# Reshaping a helical minibinder against SpoVG

The target was the septation regulator SpoVG from Oscillospiraceae, possibly one domain of it: MNITSIKIKKFATEGKMRAIASITIDDCFAIHDVKVIENNGKVFVAMPNKRLKDGTFKDVAHPINIETRKLIEDAVIEAYNNAEAEE

The starting design was a 91-residue minibinder: SAQEAQNAEDVDARMQALASRASTLVHDRRASRRDLRRFIRDTRRDAREFIRDNRLSRRLARKLRRFVRRLNRYATRRVLRMIAENAAANQ

Predicted complex (target, then binder):
Amino acid sequence: MNITSIKIKKFATEGKMRAIASITIDDCFAIHDVKVIENNGKVFVAMPNKRLKDGTFKDVAHPINIETRKLIEDAVIEAYNNAEAEE
Amino acid sequence: SAQEAQNAEDVDARMQALASRASTLVHDRRASRRDLRRFIRDTRRDAREFIRDNRLSRRLARKLRRFVRRLNRYATRRVLRMIAENAAANQ
């Protein structure tokens, strides 16, 4: 499985950086609304999700093993960091 | 206040990220007890640091702590069930 493209939309809110990523897998499958959250120099990734009635969240598209999650997160974070450098 | 409203949005975003990582763990058929312990440790540490570093109000800190407790209980139940199911299938 290869991530074949990543598109980042960055925006700042009150001095904090957030982004939405769209990724393409193997040039044939796209995932939109991957969230990138940066606070105090720490960067986190959330897969697209729905809010549930009990106040929790359910991912609507997500990796089902830790290795694949790391691959996605690393690629998204790298693209996020590079987009900041190219502005 | 504007700061409390912004902090509430940040807490919501952090809860989304933590829940997202739990989704991967609870569906990983190879998840071990060690993976579960690491997840619990990391989520507790992340929440403590987030509360401290952003000087969250008592209300928001309580919300995040409660969410982490529920998330870790959920992850524990699911991973242990899966481990038991895998063991039974391999008899």
């Amino acid at each position: 499985m290869n991530i074949t493209s990543i598109k980042i939309k960055k925006f700042a809110t009150e001095g904090k950086m957030r982004a939405i990523a769209s990724i393409t897998i193997d040039d044939c499958f796209a995932i939109h609304d991957v969230k990138v959250i940066e606070n105090n120099g720490k960067v986190f990734v959330a897969m697209p999700n729905k809010r549930l009635k009990d106040g929790t969240f359910k991912d609507v598209a997500h990796p089902i093993n830790i290795e694949t999650r790391k691959l996605i997160e690393d690629a998204v974070i790298e693209a996020y960091n590079n987009a900041e450098a190219e502005e | 206040s504007a700061q409390e409203a912004q902090n509430a949005e940040d807490v919501d975003a952090r809860m989304q990220a933590l829940a997202s990582r739990a989704s991967t763990l609870v569906h990983d058929r190879r998840a071990s007890r060690r993976d579960l312990r690491r997840f619990i440790r990391d989520t507790r540490r992340d929440a403590r640091e987030f509360i401290r570093d952003n000087r969250l109000s008592r209300r928001l800190a309580r919300k995040l702590r409660r969410f982490v407790r529920r998330l870790n209980r959920y992850a524990t139940r699911r991973v242990l069930r899966m481990i038991a199911e895998n063991a039974a299938a391999n008899q």

The binder's first helix lay across SpoVG's strands and loops, meeting hydrophobic target residues I37, F44 and F57 and charged ones including K16, R51, D59 and R69. Its second helix reached target N39, K42, F44 and I66. All structures and binding changes here came from computation, not measurement.

Each variant was built on the incumbent, the best design so far, and compared with it. Residues belong to the binder unless marked as the target's.

## 1. Positions 23 and 50

With S to Q at position 23 and F to H at position 50, the binder was expected to come out ahead of the starting design if tested. S23 had rested against target D59 and H62. The longer Q23 met target K58 and hydrogen-bonded to the target's D59 side chain and F57 and D59 backbone. H50 only grazed target N39, where F50 had packed. The new bonds offered a plausible explanation, though neither replacement was isolated. Both were carried forward.

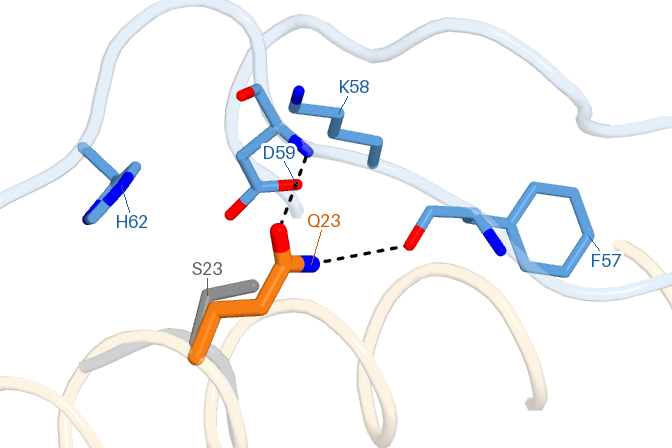
S to Q at position 23 beside target F57, K58, D59 and H62, with the old side chain gray, the new orange and target residues blue. Only one of the repeated predictions is pictured each time, with dashes for its possible hydrogen bonds; some don't hold up in repeat predictions, and the text doesn't count them.

## 2. Positions 9 and 28

E to R at position 9 with D to L at position 28 was predicted to be strongly unfavorable. Position 9 made no steady contact either way. In the loop after the first helix, L28 lay against target N65 and I66, but its hydrocarbon side chain could not reproduce D28's hydrogen bond to the target I66 backbone. Q23 also lost its backbone bonds.

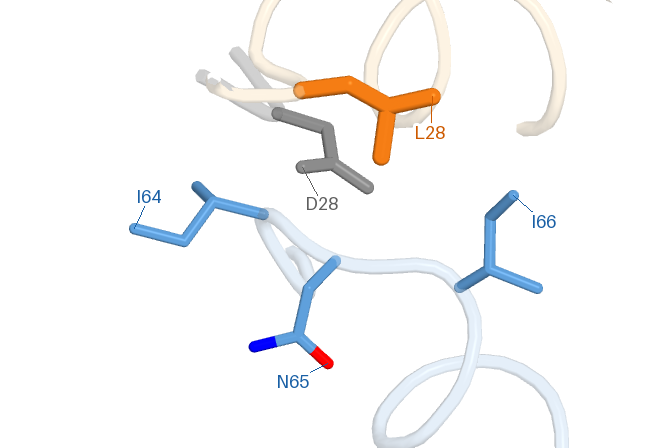
D to L at position 28, with target I64, N65 and I66.

## 3. Position 6

After Q to R at position 6, the modelled interaction kept roughly the incumbent's strength. Early in the first helix, Q6 had hydrogen-bonded to the target E14 backbone, whereas R6 only brushed that residue. The bond seemed dispensable, but without a gain, Q6 stayed.

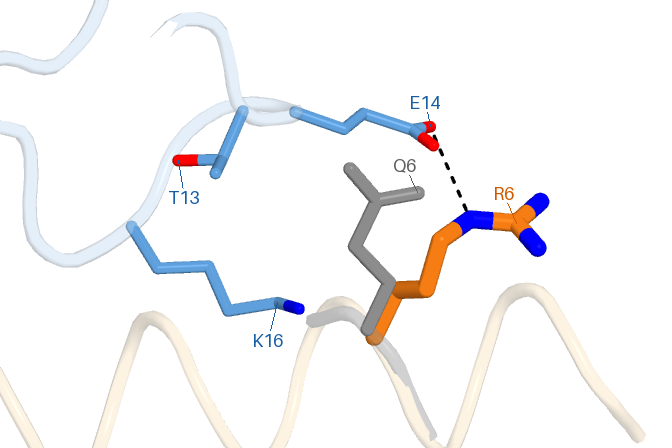
Q to R at position 6, with target T13, E14 and K16.

## 4. Positions 15 and 46

M to V at position 15 and D to L at position 46 rendered the binder far less potent in predicted binding. M15 had skimmed target F57, while D46, on the second helix, had contacted target F44. The variant could not be placed reliably, so no contacts explained the drop.

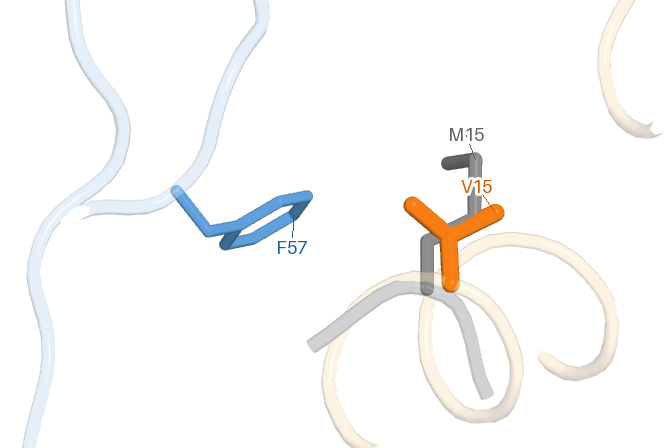
M to V at position 15, with target F57.

## 5. Position 23

With Q to V at position 23, the binder was predicted to grip far worse. Valine's side chain could not make glutamine's hydrogen bonds to target F57 and D59. The binder shifted, bringing V23 against target M17, K35 and I37, and Q16 and S20 lost their respective bonds to target N49 and D59. This suggested that Q23 helped hold the helix in place.

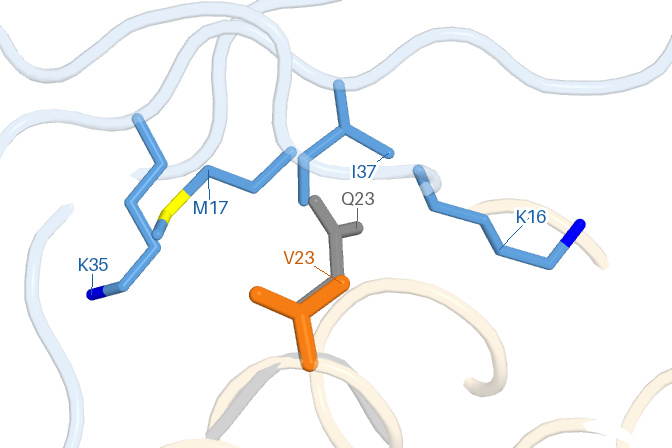
Q to V at position 23, with the old binder laid onto the new pose beside target M17, K35 and I37.

## 6. Positions 17 and 28

For A to I at position 17 plus D to N at position 28, the computed outcome was sharply negative for binding. I17 packed against target F44, which A17 had only skirted, but N28 lost the bond to the target I66 backbone. D10, A13 and S20 also lost packing, despite gains at R14 and M15. Crowding at 17 or a loosened loop could have been responsible.

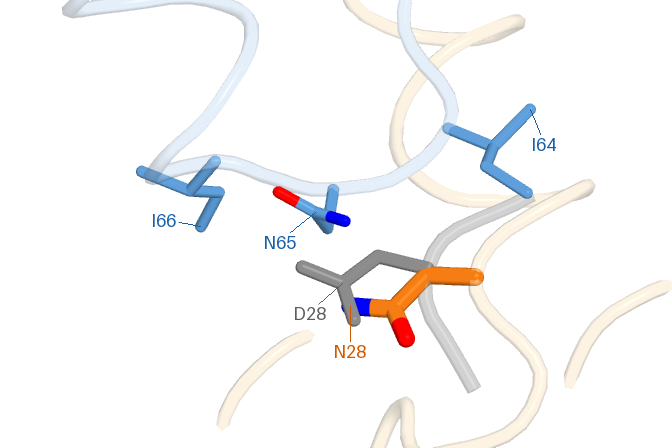
D to N at position 28, with target I64, N65 and I66.

## 7. Positions 12 and 15

D to E at position 12 with M to W at position 15 was expected to fall behind the incumbent in a test. E12 preserved the salt bridge to target R51. Tryptophan settled against target G55 and F57, more contact than methionine had made, but A19 lost its own contact with target F57. The large ring may simply have displaced a neighbor.

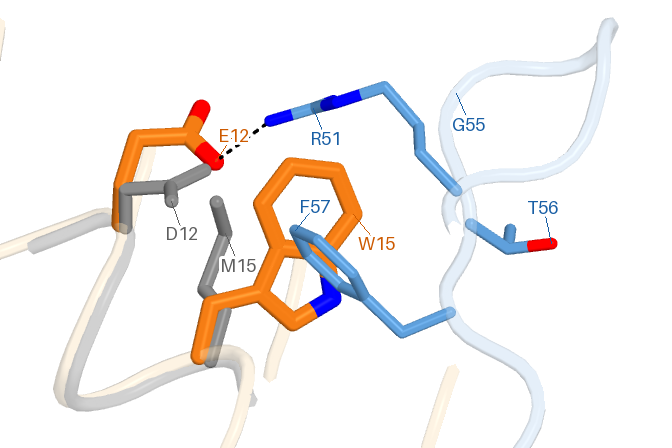
D to E at position 12 and M to W at position 15, with target R51, G55 and F57.

## 8. Positions 10 and 13

The prediction for D to Y at position 10 with A to H at position 13 was highly unfavorable. Y10 still touched target K16 but lacked the charge for D10's salt bridge. H13 met target I37, as alanine had. Lost charge pairing and added bulk were both plausible causes.

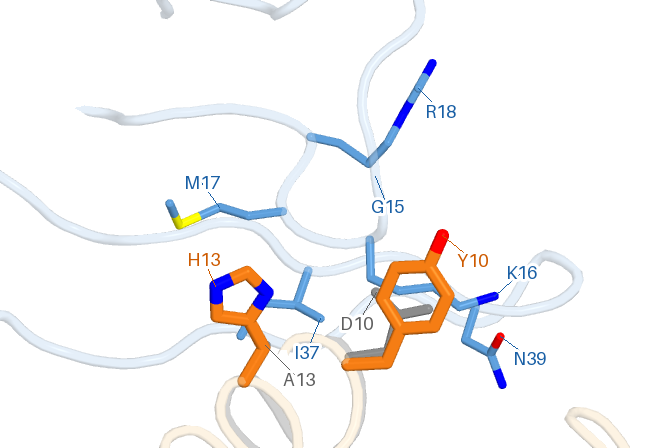
D to Y at position 10 and A to H at position 13, with target K16 and I37.

## 9. Position 6

Q to E at position 6 left the interaction's computed strength about unchanged. E6 traded glutamine's bond to the target E14 backbone for a salt bridge with target K16, apparently an even exchange. Q6 was retained.

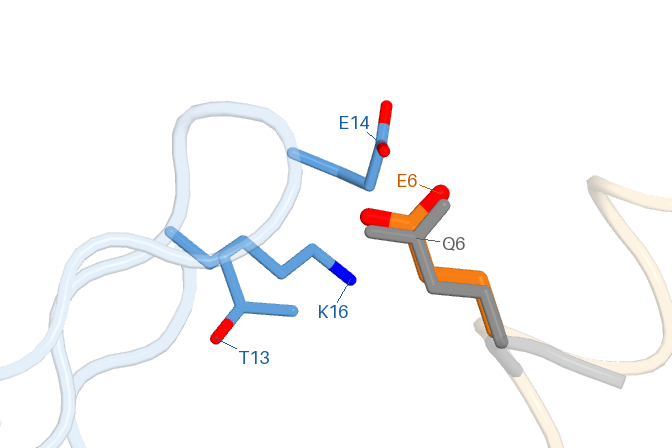
Q to E at position 6, with target T13, E14 and K16.

## 10. Position 25

L to I at position 25 made for a less potent binder in the prediction. Both side chains, late in the first helix, leaned on target I66, so the contacts did not explain the loss. Isoleucine branches closer to the backbone and may have suited the helix less well.

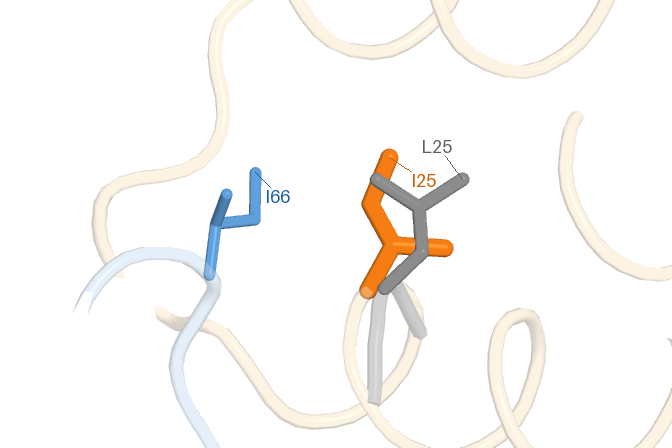
L to I at position 25, with target I66.

## 11. Positions 28 and 53

With D to G at position 28 and D to N at position 53, the modelled grip was far worse, and no reliable placement emerged. D53, on the second helix, had hardly reached target N40, while D28 had bonded to the target I66 backbone. Every replacement of D28 had now accompanied a large loss, though always alongside another change.

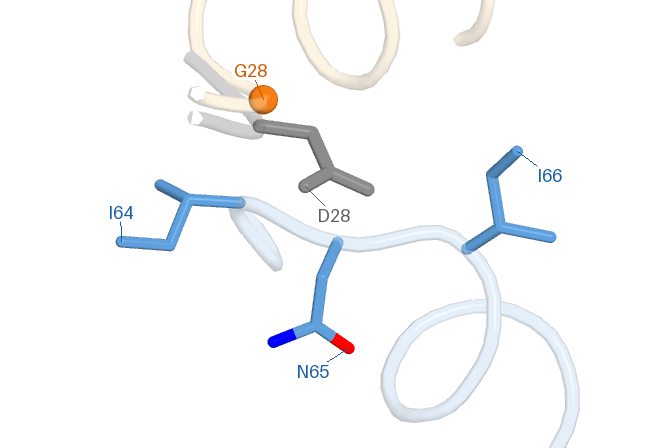
D to G at position 28, with target I64, N65 and I66.

## 12. Position 20

Computed against the incumbent, S to R at position 20 was strongly negative for binding. Serine had nestled against target A46, hydrogen-bonding to the target's D59, R69 and M47 backbone. The variant had no dependable pose, probably because arginine was too large for this enclosed spot.

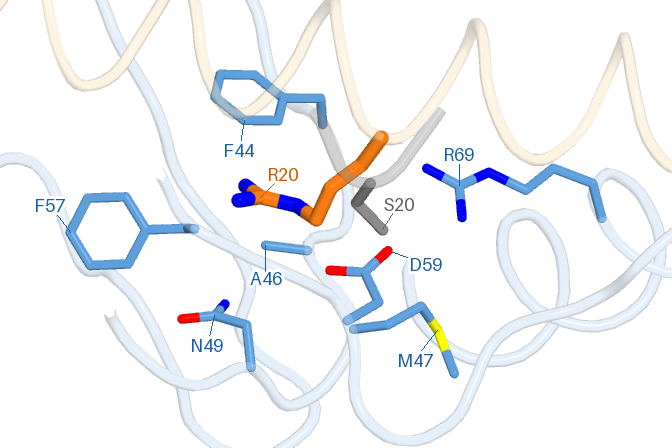
S to R at position 20, with target A46, M47, D59 and R69.

## 13. Positions 10 and 12

If tested, D to E at position 10 with D to A at position 12 was expected to finish far behind the incumbent. E10 still touched target K16 but formed no salt bridge, and A12 gave up the bridge to target R51. New packing between R21 and target F44 apparently could not compensate.

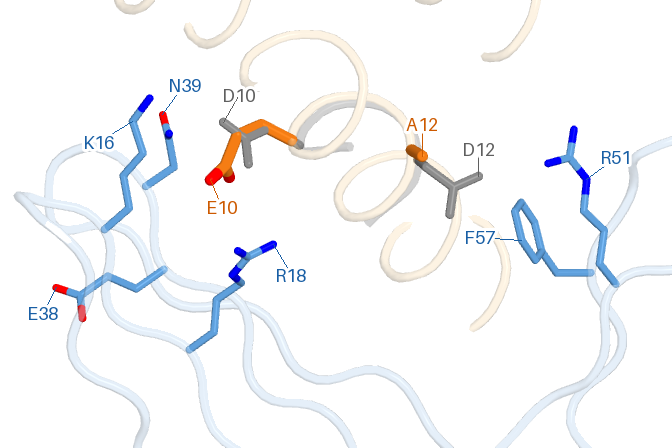
D to E at position 10 and D to A at position 12, with target K16, R51 and F57.

## 14. Position 46

D to Y at position 46 was predicted to be favorable. Both residues contacted target F44, but an aromatic ring probably suited that phenylalanine better than a charged carboxylate did. D53 also gained a hydrogen bond to target N40, although L25 left target I66 and R45 approached the like-charged target K42. This variant became the incumbent.

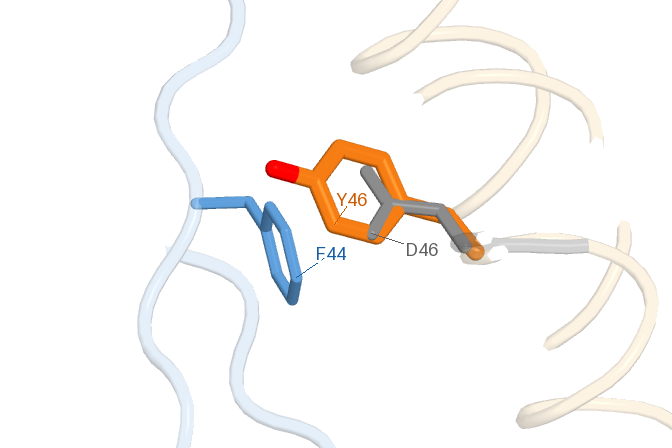
D to Y at position 46, with target F44.

## 15. Positions 14 and 19

With R to M at position 14 and A to S at position 19, the modelled interaction gained strength. The positions kept their respective partners, target F44 and F57. A17 now packed against target F44 and Y46 against target K42, which lost its salt bridge with E49. A more hydrophobic setting for target F44 may have helped, but the replacements were not separated. Both were kept.

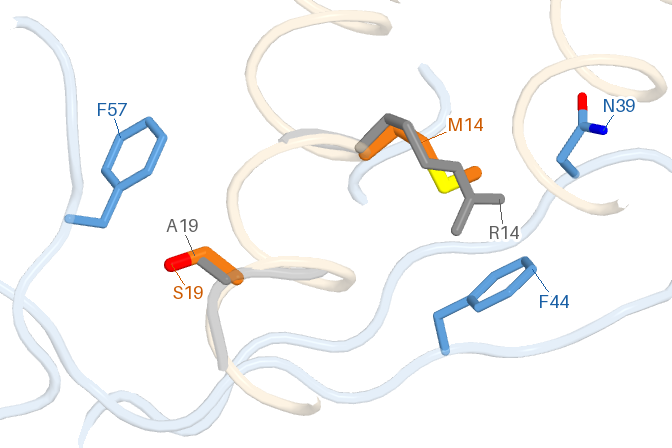
R to M at position 14 and A to S at position 19, with target N39, F44 and F57.

## 16. Position 20

S to T at position 20 left predicted binding potency about the same. Threonine retained a hydroxyl and the bonds to the target's D59 and M47 backbone, but not those to target R69. A new bond from Q16 to target K35 may have helped offset that. S20 stayed.

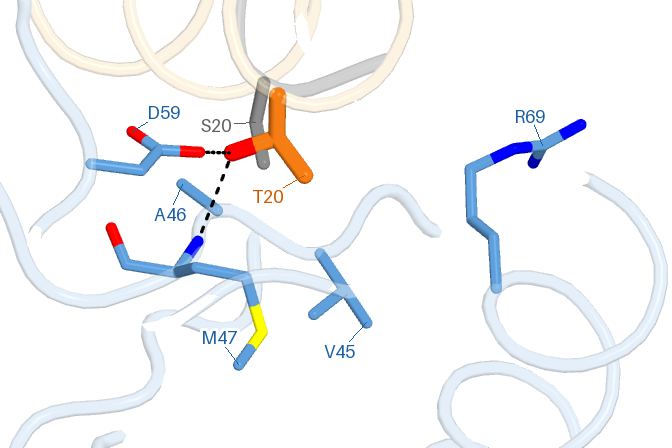
S to T at position 20, with target M47, D59 and R69.

## 17. Position 46

With Y to M at position 46, the binder's predicted grip weakened. M46 contacted target F44 but no longer target K42, which regained its bridge with E49. A17 lost its packing against target F44, and N54 its bond to target K16. Tyrosine's broad ring seemed to fit better than a flexible chain, and Y46 remained.

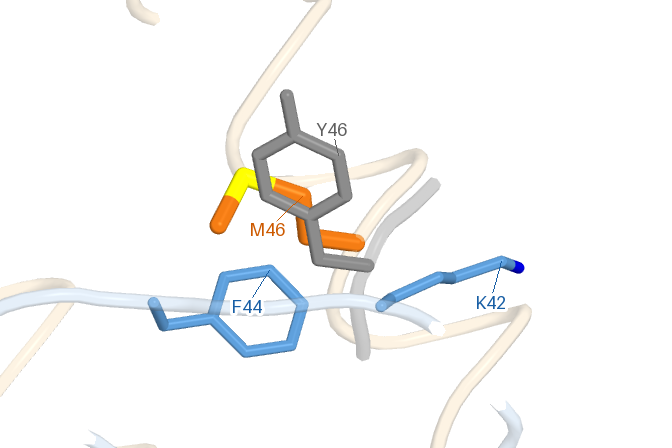
Y to M at position 46, with target K42 and F44.

## What SpoVG wants from a binder

The best design was variant 15, predicted to bind far better than the start. It carried M14, S19, Q23, Y46 and H50: SAQEAQNAEDVDAMMQALSSRAQTLVHDRRASRRDLRRFIRDTRRYAREHIRDNRLSRRLARKLRRFVRRLNRYATRRVLRMIAENAAANQ

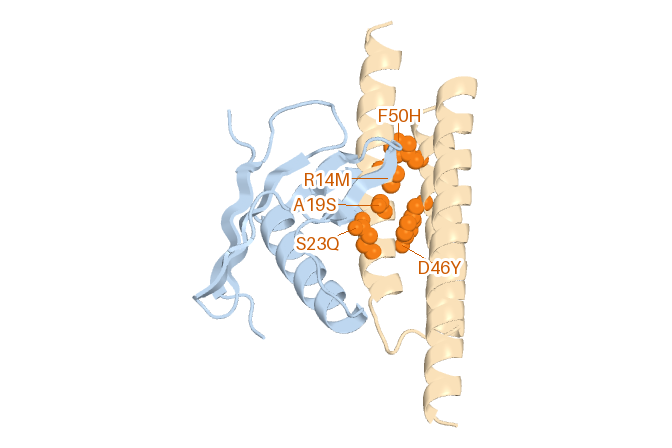
The final complex, with SpoVG pale blue, the binder pale orange and side chains that differ from the start as orange spheres.

The predictions favored a polar center on the first helix: a small hydroxyl side chain at position 20, and glutamine at 23 to reach the target backbone at F57 and D59. Around target F44 they favored tyrosine at 46 over aspartate or methionine, joined by M14, whose contribution could not be separated from that of S19. Leucine was preferred to isoleucine at 25, while position 6 tolerated either charge.

Less certainly, because the evidence came from paired replacements, they favored aspartate at 10 facing target K16, an acid at 12 facing target R51, and aspartate at 28 beside the target I66 backbone. They argued against removing those acids or adding bulk at 13, 15 and 17, and most directly against arginine at 20 or valine at 23.